# Designing a minibinder for an archaeal hydrogenase 3 maturation protease

The target is an archaeal hydrogenase 3 maturation protease, from a family that trims hydrogenase large subunits during assembly.

Target sequence: MKLNLPTLEEVDRITVVGVGNDLRGDDAAGVKVVRNLKEELNSHKLLIIDAGPAPENFISKIRDFNPTHVILIDAVDFGEEPGKIAHVNPEDIVGQATSTHRLPLSILMNYLRERTGAEVILIGIQSAQVKMGSEMTAQVEEGVRELVGFLTRKFGSL

Starting 64-residue binder: DEDEQIKLAYEIVYSRFNSPELLKKFLEFIKGRTLDPEEIQVAYFELLEKLKDEGEEKLFPEEQ

Backbone model:
Amino acid sequence: MKLNLPTLEEVDRITVVGVGNDLRGDDAAGVKVVRNLKEELNSHKLLIIDAGPAPENFISKIRDFNPTHVILIDAVDFGEEPGKIAHVNPEDIVGQATSTHRLPLSILMNYLRERTGAEVILIGIQSAQVKMGSEMTAQVEEGVRELVGFLTRKFGSL
Amino acid sequence: DEDEQIKLAYEIVYSRFNSPELLKKFLEFIKGRTLDPEEIQVAYFELLEKLKDEGEEKLFPEEQ
């Protein structure tokens, strides 16, 4: 896993937003990450949101937290091996703009930047299967575990 | 054009939840404006913030 997250400073306030759908295989990955983080982390400098499929419903909650950083976590197809974790440019997501069940993340991320002044990034977990009713694949489950471990260590001192 | 704007507003609202009241508020919110697809999406985000600030939480599905 090669993630270059900003070095945290004492004044930093971090929002982590898990995006996904529990009923669609690997698409549950983002929400599963944040659910695990909520069990591991508790800090007044950290807001962890299980947004499900509709992160736009949490714009006011994110704004009112006054974050310095907003981190979206989502299972996406960005052309890598299943379970691969990376900082993703939302413009590089295959088919994201044509999804009938999701708002384009790039537009939401820009809106959040303008409304909060925060640095807004997307951490992607490469998906393999998102069919309705399917289970998360073993490769994506390992990616979820790896990302949870990384973020728990990164934010454990907040 | 205005017909494409109305069609996109329907798609935005009904892709998330089946709320005729939210759709009605969104169409009224953008009434008289000519917006491209990105501007329509931004207007939707502005409406959601406004409704939350006004306490209209029953217009949304349960939070996760």
């Amino acid at each position: 896993m090669k993630l270059n997250l900003p070095t945290l400073e004492e004044v930093d306030r971090i929002t982590v937003v898990g995006v996904g759908n529990d009923l669609r295989g690997d698409d549950a990955a983002g929400v599963k990450v944040v659910r695990n983080l909520k069990e591991e982390l508790n800090s007044h400098k950290l807001l962890i949101i299980d947004a499900g499929p509709a992160p736009e419903n949490f714009i006011s909650k994110i704004r009112d937290f006054n974050p310095t950083h907003v981190i979206l976590i989502d299972a996406v197809d960005f052309g890598e091996e299943p379970g691969k974790i990376a900082h993703v440019n939302p413009e590089d997501i295959v088919g994201q703009a044509t999804s009938t069940h999701r708002l384009p993340l790039s537009i939401l991320m820009n809106y959040l930047r303008e409304r909060t002044g925060a640095e807004v990034i997307l951490i992607g977990i490469q998906s393999a299967q998102v069919k309705m009713g399917s289970e998360m694949t073993a490769q994506v489950e390992e990616g979820v575990r790896e990302l949870v471990g990384f973020l728990t260590r990164k934010f454990g001192s907040l | 054009d205005e017909d494409e704007q109305i069609k996109l507003a329907y798609e935005i609202v009904y892709s998330r939840f089946n709320s005729p009241e939210l759709l009605k508020k969104f169409l009224e919110f953008i009434k008289g404006r000519t917006l491209d697809p990105e501007e329509i999406q931004v207007a939707y985000f502005e409406l959601l913030e406004k409704l939350k600030d006004e306490g209209e939480e029953k217009l949304f599905p349960e939070e996760q």

The site spans two helical stretches of the target, roughly P55 to D64 and I107 to R115, and the loop from S99 to P104. Hydrophobic I59, L103, I107, L108 and Y111 are bordered by charged E56, R63 and R115. The binder lays its third helix across this surface, with its F45 among the hydrophobic residues, while R16 from its first helix pairs with target E56. All structures here are predicted, and each change's effect is inferred from the modelled interface rather than measured.

## The contact face of helix 3

The first mutant is E46F/E49Q/E63W. Binder E46 rests on target Y111, and binder E63 on target F58. Binder E49 touches the target's I59, hydrogen-bonds to Y111 and forms salt bridges with R63 and R115. Placed in the starting design, these changes shift predicted binding very unfavorably. No reliable bound arrangement emerges, and the loss cannot be assigned to any one change.

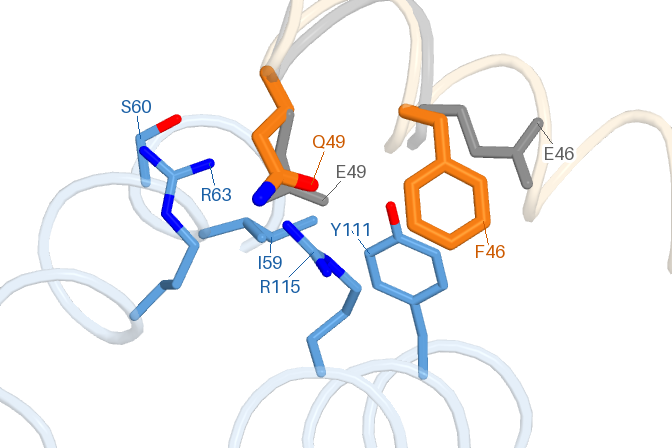
E49Q and E46F, overlaid on the earlier pose near target I59, R63, Y111 and R115, with old side chains gray, new ones orange and target residues blue. These views use one predicted model apiece and draw its polar contacts as dashes; a bond that most other predictions lack is treated as absent in the text.

In L48H/K52H/D53W, the original L48 lies against target E56, K52 grazes target N57 and S60, and D53 pairs with target R63. Set against the starting design, this mutant's predicted binding is far inferior. The model cannot place it with confidence. Trading a salt bridge for a bulky tryptophan may contribute, but so may either histidine.

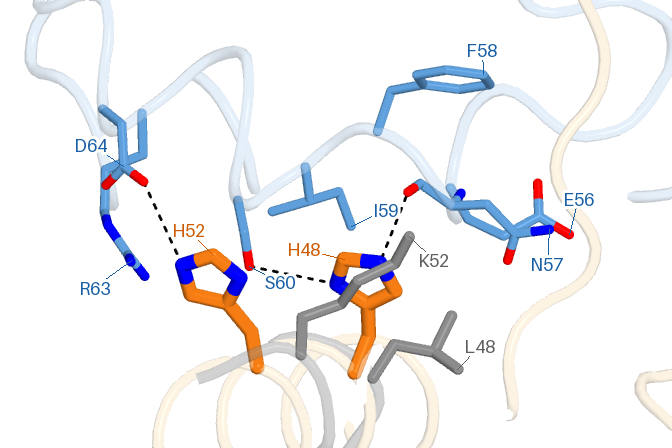
L48H and K52H near target E56, N57, S60 and R63.

L48Y alone replaces the leucine beside target E56. Introducing it decreases predicted affinity, so the starting sequence remains the working design. The tyrosine touches both E56 and N57 of the target, while binder R16 loses contact with target R102 and gains a bond to the target's P53 backbone. The larger ring may alter how the binder sits, though the contacts offer no clear cause.

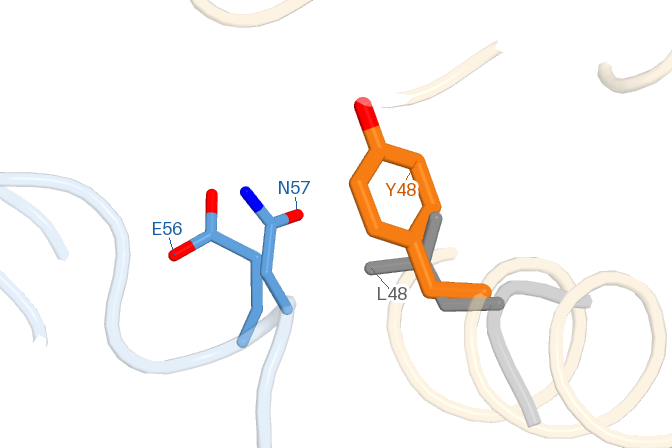
L48Y beside target E56 and N57.

Q41F changes a glutamine lying over target L103 and I107. With it, the modelled interaction is reinforced, and this becomes the working design. The phenylalanine keeps those neighbors and adds target P104, while binder L8 and E11 reach target T100. An aromatic ring probably covers this nonpolar patch better than an amide, which is costly to bury without a partner.

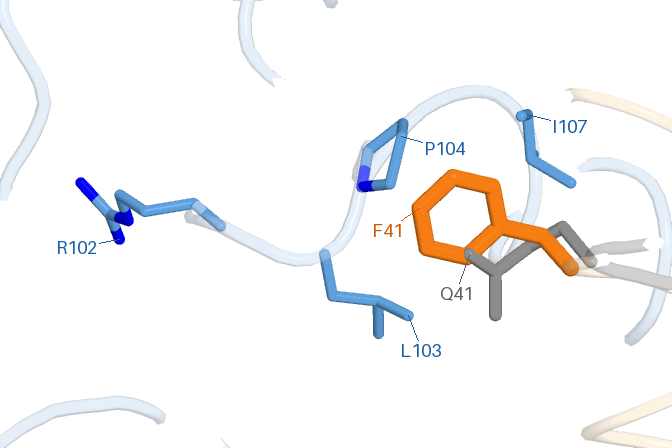
Q41F among target L103, P104 and I107.

## The edge around target R63 and S60

E49V removes the glutamate that touches target I59, pairs with R63 and R115, and bonds to Y111. In the working design it leaves predicted binding about where it was, and is not kept. Valine retains only the I59 contact. The polar network thus seems to bring little net benefit, perhaps because its gains are offset by the cost of stripping water from charged groups.

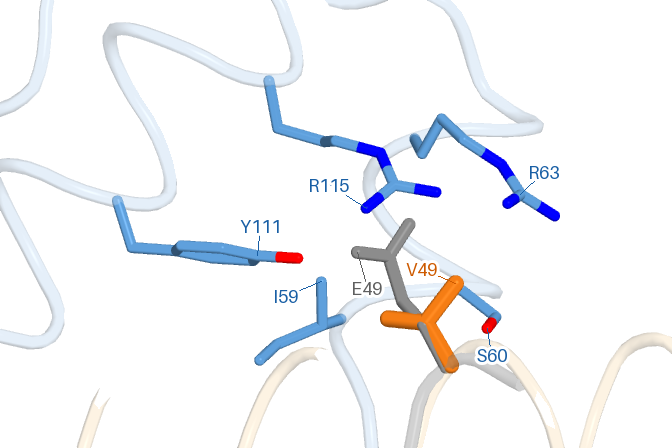
E49V near target I59, R63, Y111 and R115.

E49Y replaces the same glutamate, with its salt bridges and hydrogen bond, by a large ring. Compared with the working design, its predicted binding is far inferior. No dependable complex is modelled. Since valine also removes the charge and is tolerated, the likelier problem is bulk between the target's I59, Y111 and arginines.

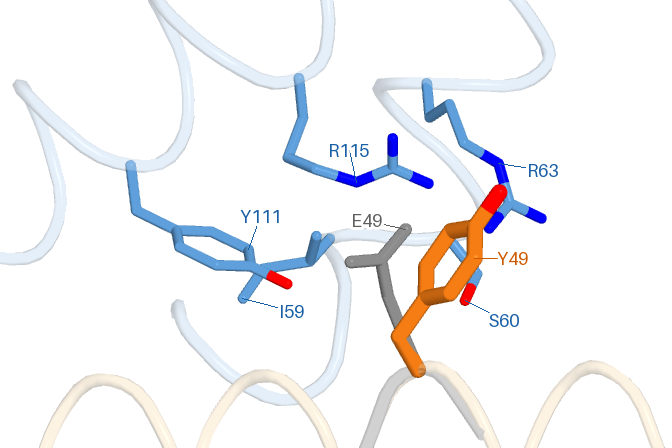
E49Y, overlaid on the earlier pose, near target I59, R63, Y111 and R115.

K52Y changes a lysine that now lies against target S60. Introducing it increases predicted affinity, and it joins Q41F in the working design. The tyrosine also rests on S60. Elsewhere, binder Y44 bonds to target E56, binder P61 meets target N57, and binder E63 pairs with target K38. A broad, neutral ring may cover this edge better than a flexible cation near target R63.

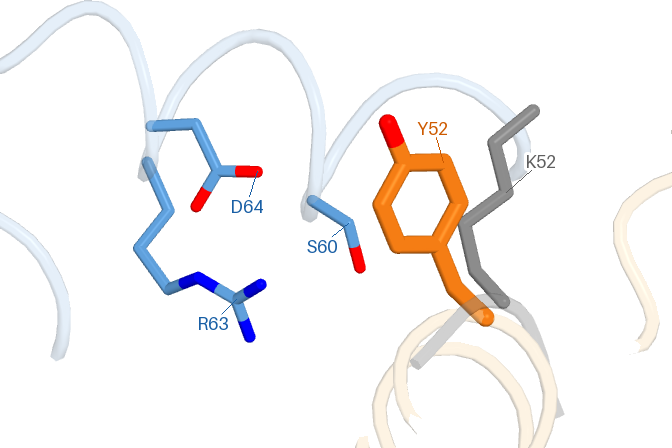
K52Y near target S60, R63 and D64.

E62P alters a glutamate in the binder's tail that only brushes target F58. The predicted interaction is essentially undisturbed, and the change is not adopted. Proline makes no lasting contact, and the neighboring links to target N57 and K38 disappear, suggesting that they contribute little.

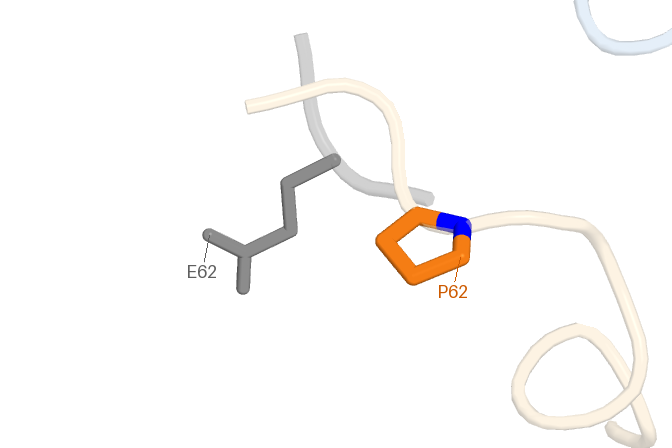
E62P, with the old binder overlaid on the new pose and no target residue close enough to draw.

Y52E exchanges the tyrosine on target S60 for an acid. It shifts predicted binding unfavorably, so tyrosine stays. The glutamate touches target F58 and S60 and hydrogen-bonds to the target's backbone from I59 to K61, while binder Y44 leaves target E56. Those new bonds may not repay the burial of a charge and the loss of the ring. More hydrogen bonds need not mean a better interface.

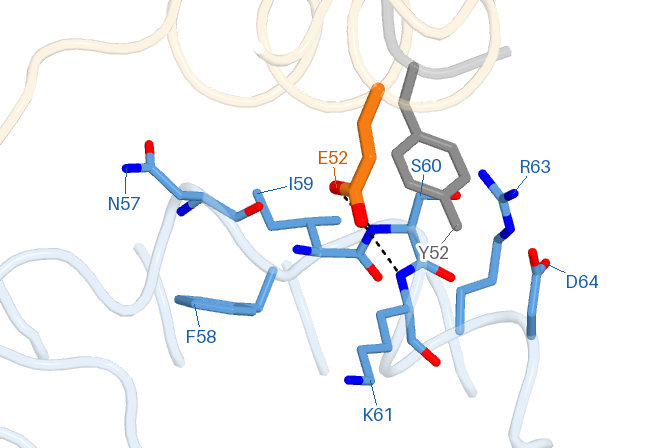
Y52E beside target F58, I59, S60 and K61.

## The target loop near T100 and the binder's periphery

L8R changes a helix 1 leucine that has no persistent target contact at this stage. Its predicted binding is indistinguishable from the working design's, and leucine is retained. The arginine bonds to the backbone of target A97 and touches S99, contacts that are probably too exposed to add much.

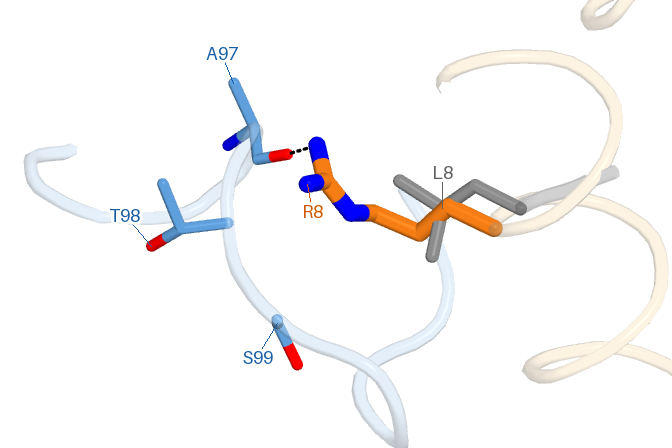
L8R near target A97, T98 and S99.

L23K alters a helix 2 residue that does not engage the target. It leaves predicted affinity about unchanged and is set aside. The lysine makes no lasting contact either, consistent with a position outside the interface.

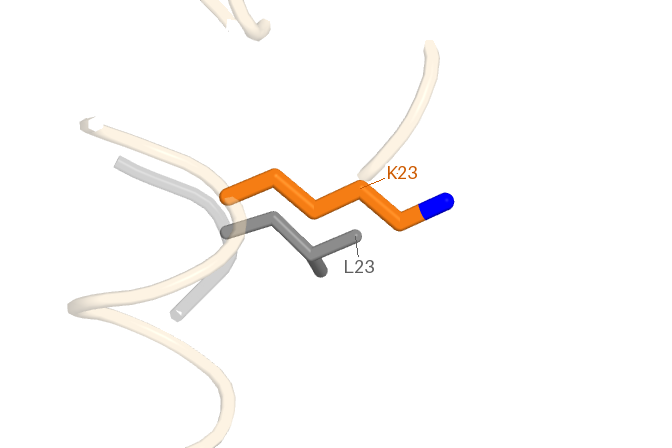
L23K, with no target residue close enough to draw.

Next is E2R/F17I/P61I. Binder E2 and F17 have no regular target partners, while P61 lies against target N57. Together, the changes reinforce the modelled interaction, and all are carried forward. R2 and I17 remain out of contact, I61 stays on N57, and the backbone of binder F60 gains a hydrogen bond to N57. Binder Y44 loses target E56, and binder E63 loses target K38. Replacing proline may let the tail settle better, but none of these changes is tested alone, so none can take the credit.

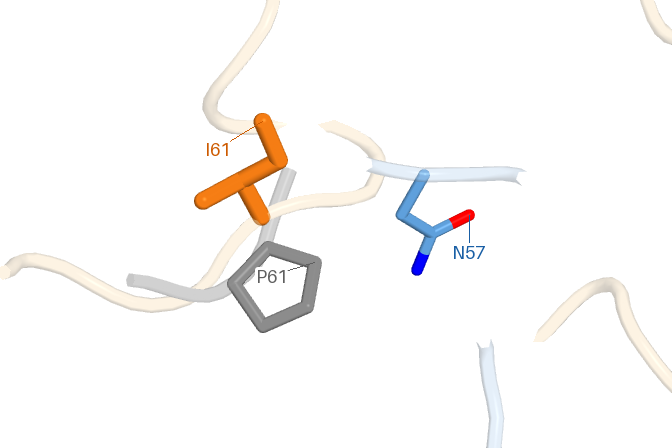
P61I beside target N57.

L8R is tried again in this background, where the leucine touches target T100. Predicted binding stays about where it was, and the change is again dropped. Arginine bonds to the backbone of target A97 and T98, apparently exchanging one modest contact for others of similar worth.

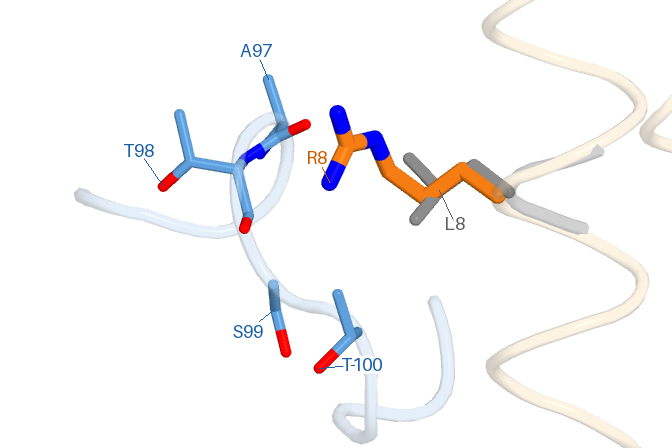
L8R along the target segment from A97 to T100.

L8K replaces that leucine on target T100 with lysine. Against the working design, its predicted binding is indistinguishable, and leucine stays. Lysine only skims target A97 and T98, so the T100 contact here looks dispensable.

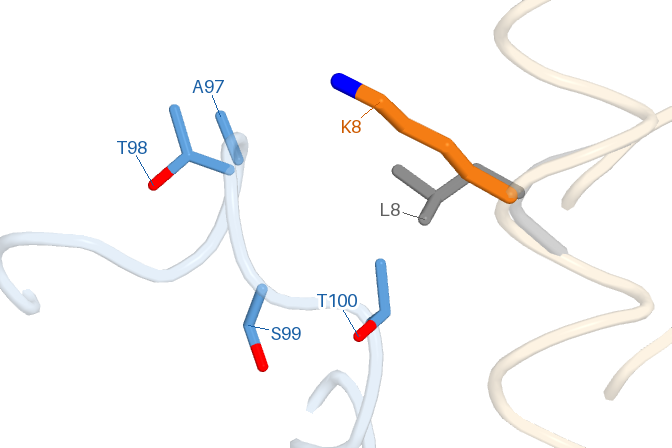
L8K near target A97, T98, S99 and T100.

V13I enlarges a helix 1 residue with no consistent target contact. Predicted affinity is essentially unchanged, and valine is kept. Isoleucine also stays clear of the target, so the extra carbon seems to add nothing there.

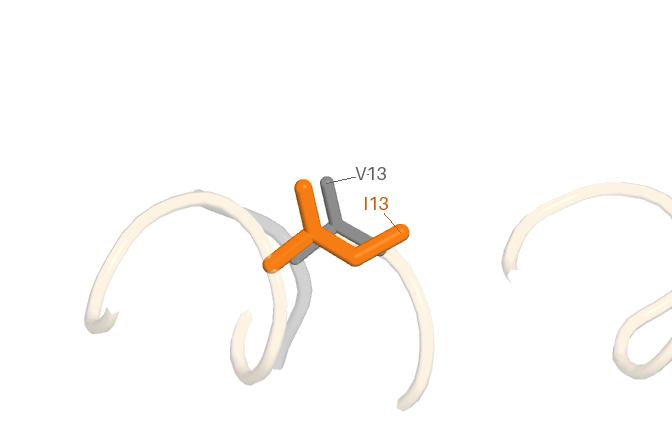
V13I, with no target residue near enough to show.

D36N neutralizes a binder loop aspartate that lacks a target partner. The modelled interaction is undisturbed, and the change is not taken up. Asparagine finds no partner either, suggesting that this charge matters little to recognition.

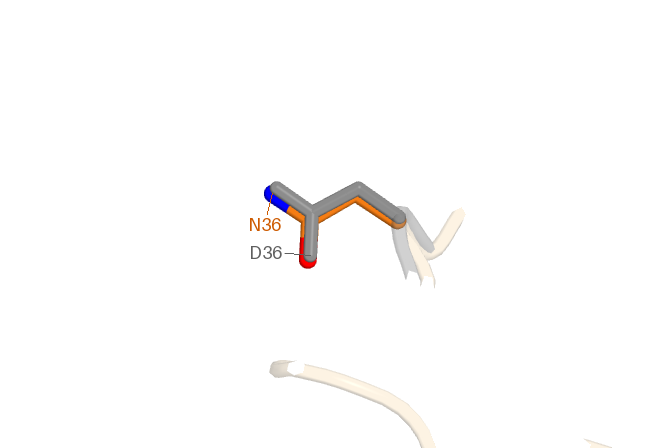
D36N, with no target residue within drawing range.

E63G removes a side chain from the binder's tail that no longer holds any target contact. It leaves predicted binding about level, and glutamate remains. Glycine is likewise unengaged, as expected of a loose terminus.

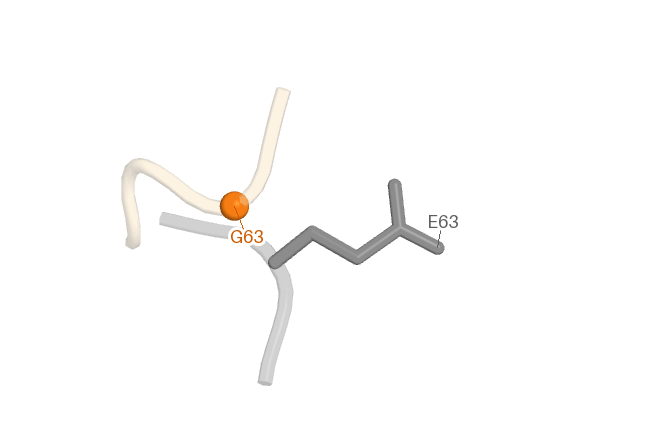
E63G, with no nearby target residue to display.

## The whole interface

The best design carries E2R/F17I/Q41F/K52Y/P61I. Its interface is confidently modelled, and its predicted binding is far better than that of the starting design.

Final sequence: DRDEQIKLAYEIVYSRINSPELLKKFLEFIKGRTLDPEEIFVAYFELLEKLYDEGEEKLFIEEQ

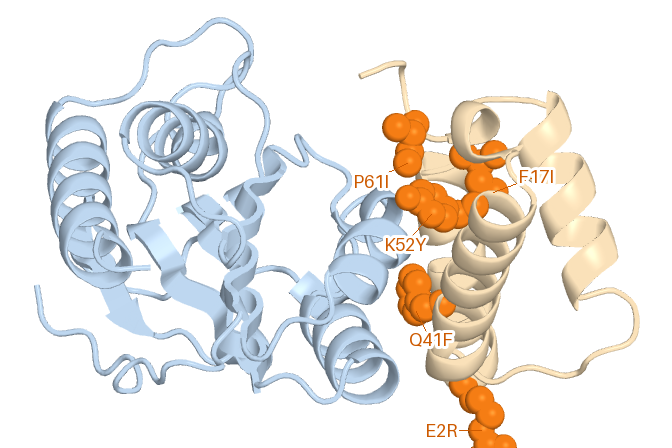
The final complex, with the target pale blue, the binder pale orange and side chains that differ from the start as orange spheres.

The predictions favor aromatic coverage along binder helix 3: phenylalanine at 41 over target P104 and I107, and tyrosine rather than lysine or glutamate at 52 against target S60. Binder F45 sits at the hydrophobic center, and binder R16 pairs with target E56 and bonds to the target's P53 and H101 backbone, although neither is ever varied. Binder D53 pairs with target R63, and the tail's F60 and I61 meet target N57, but their separate contributions are unknown.

Aromatics do not suit every position. The models prefer leucine to tyrosine at binder 48, and accept glutamate or valine at 49 while strongly disfavoring tyrosine. The substitutions tried at binder 8, 13, 23, 36 and 62, and glycine at 63, make little difference. Overall, the predictions favor covering the target's nonpolar surface, while avoiding bulky rings at 48 and 49 and an acid at 52.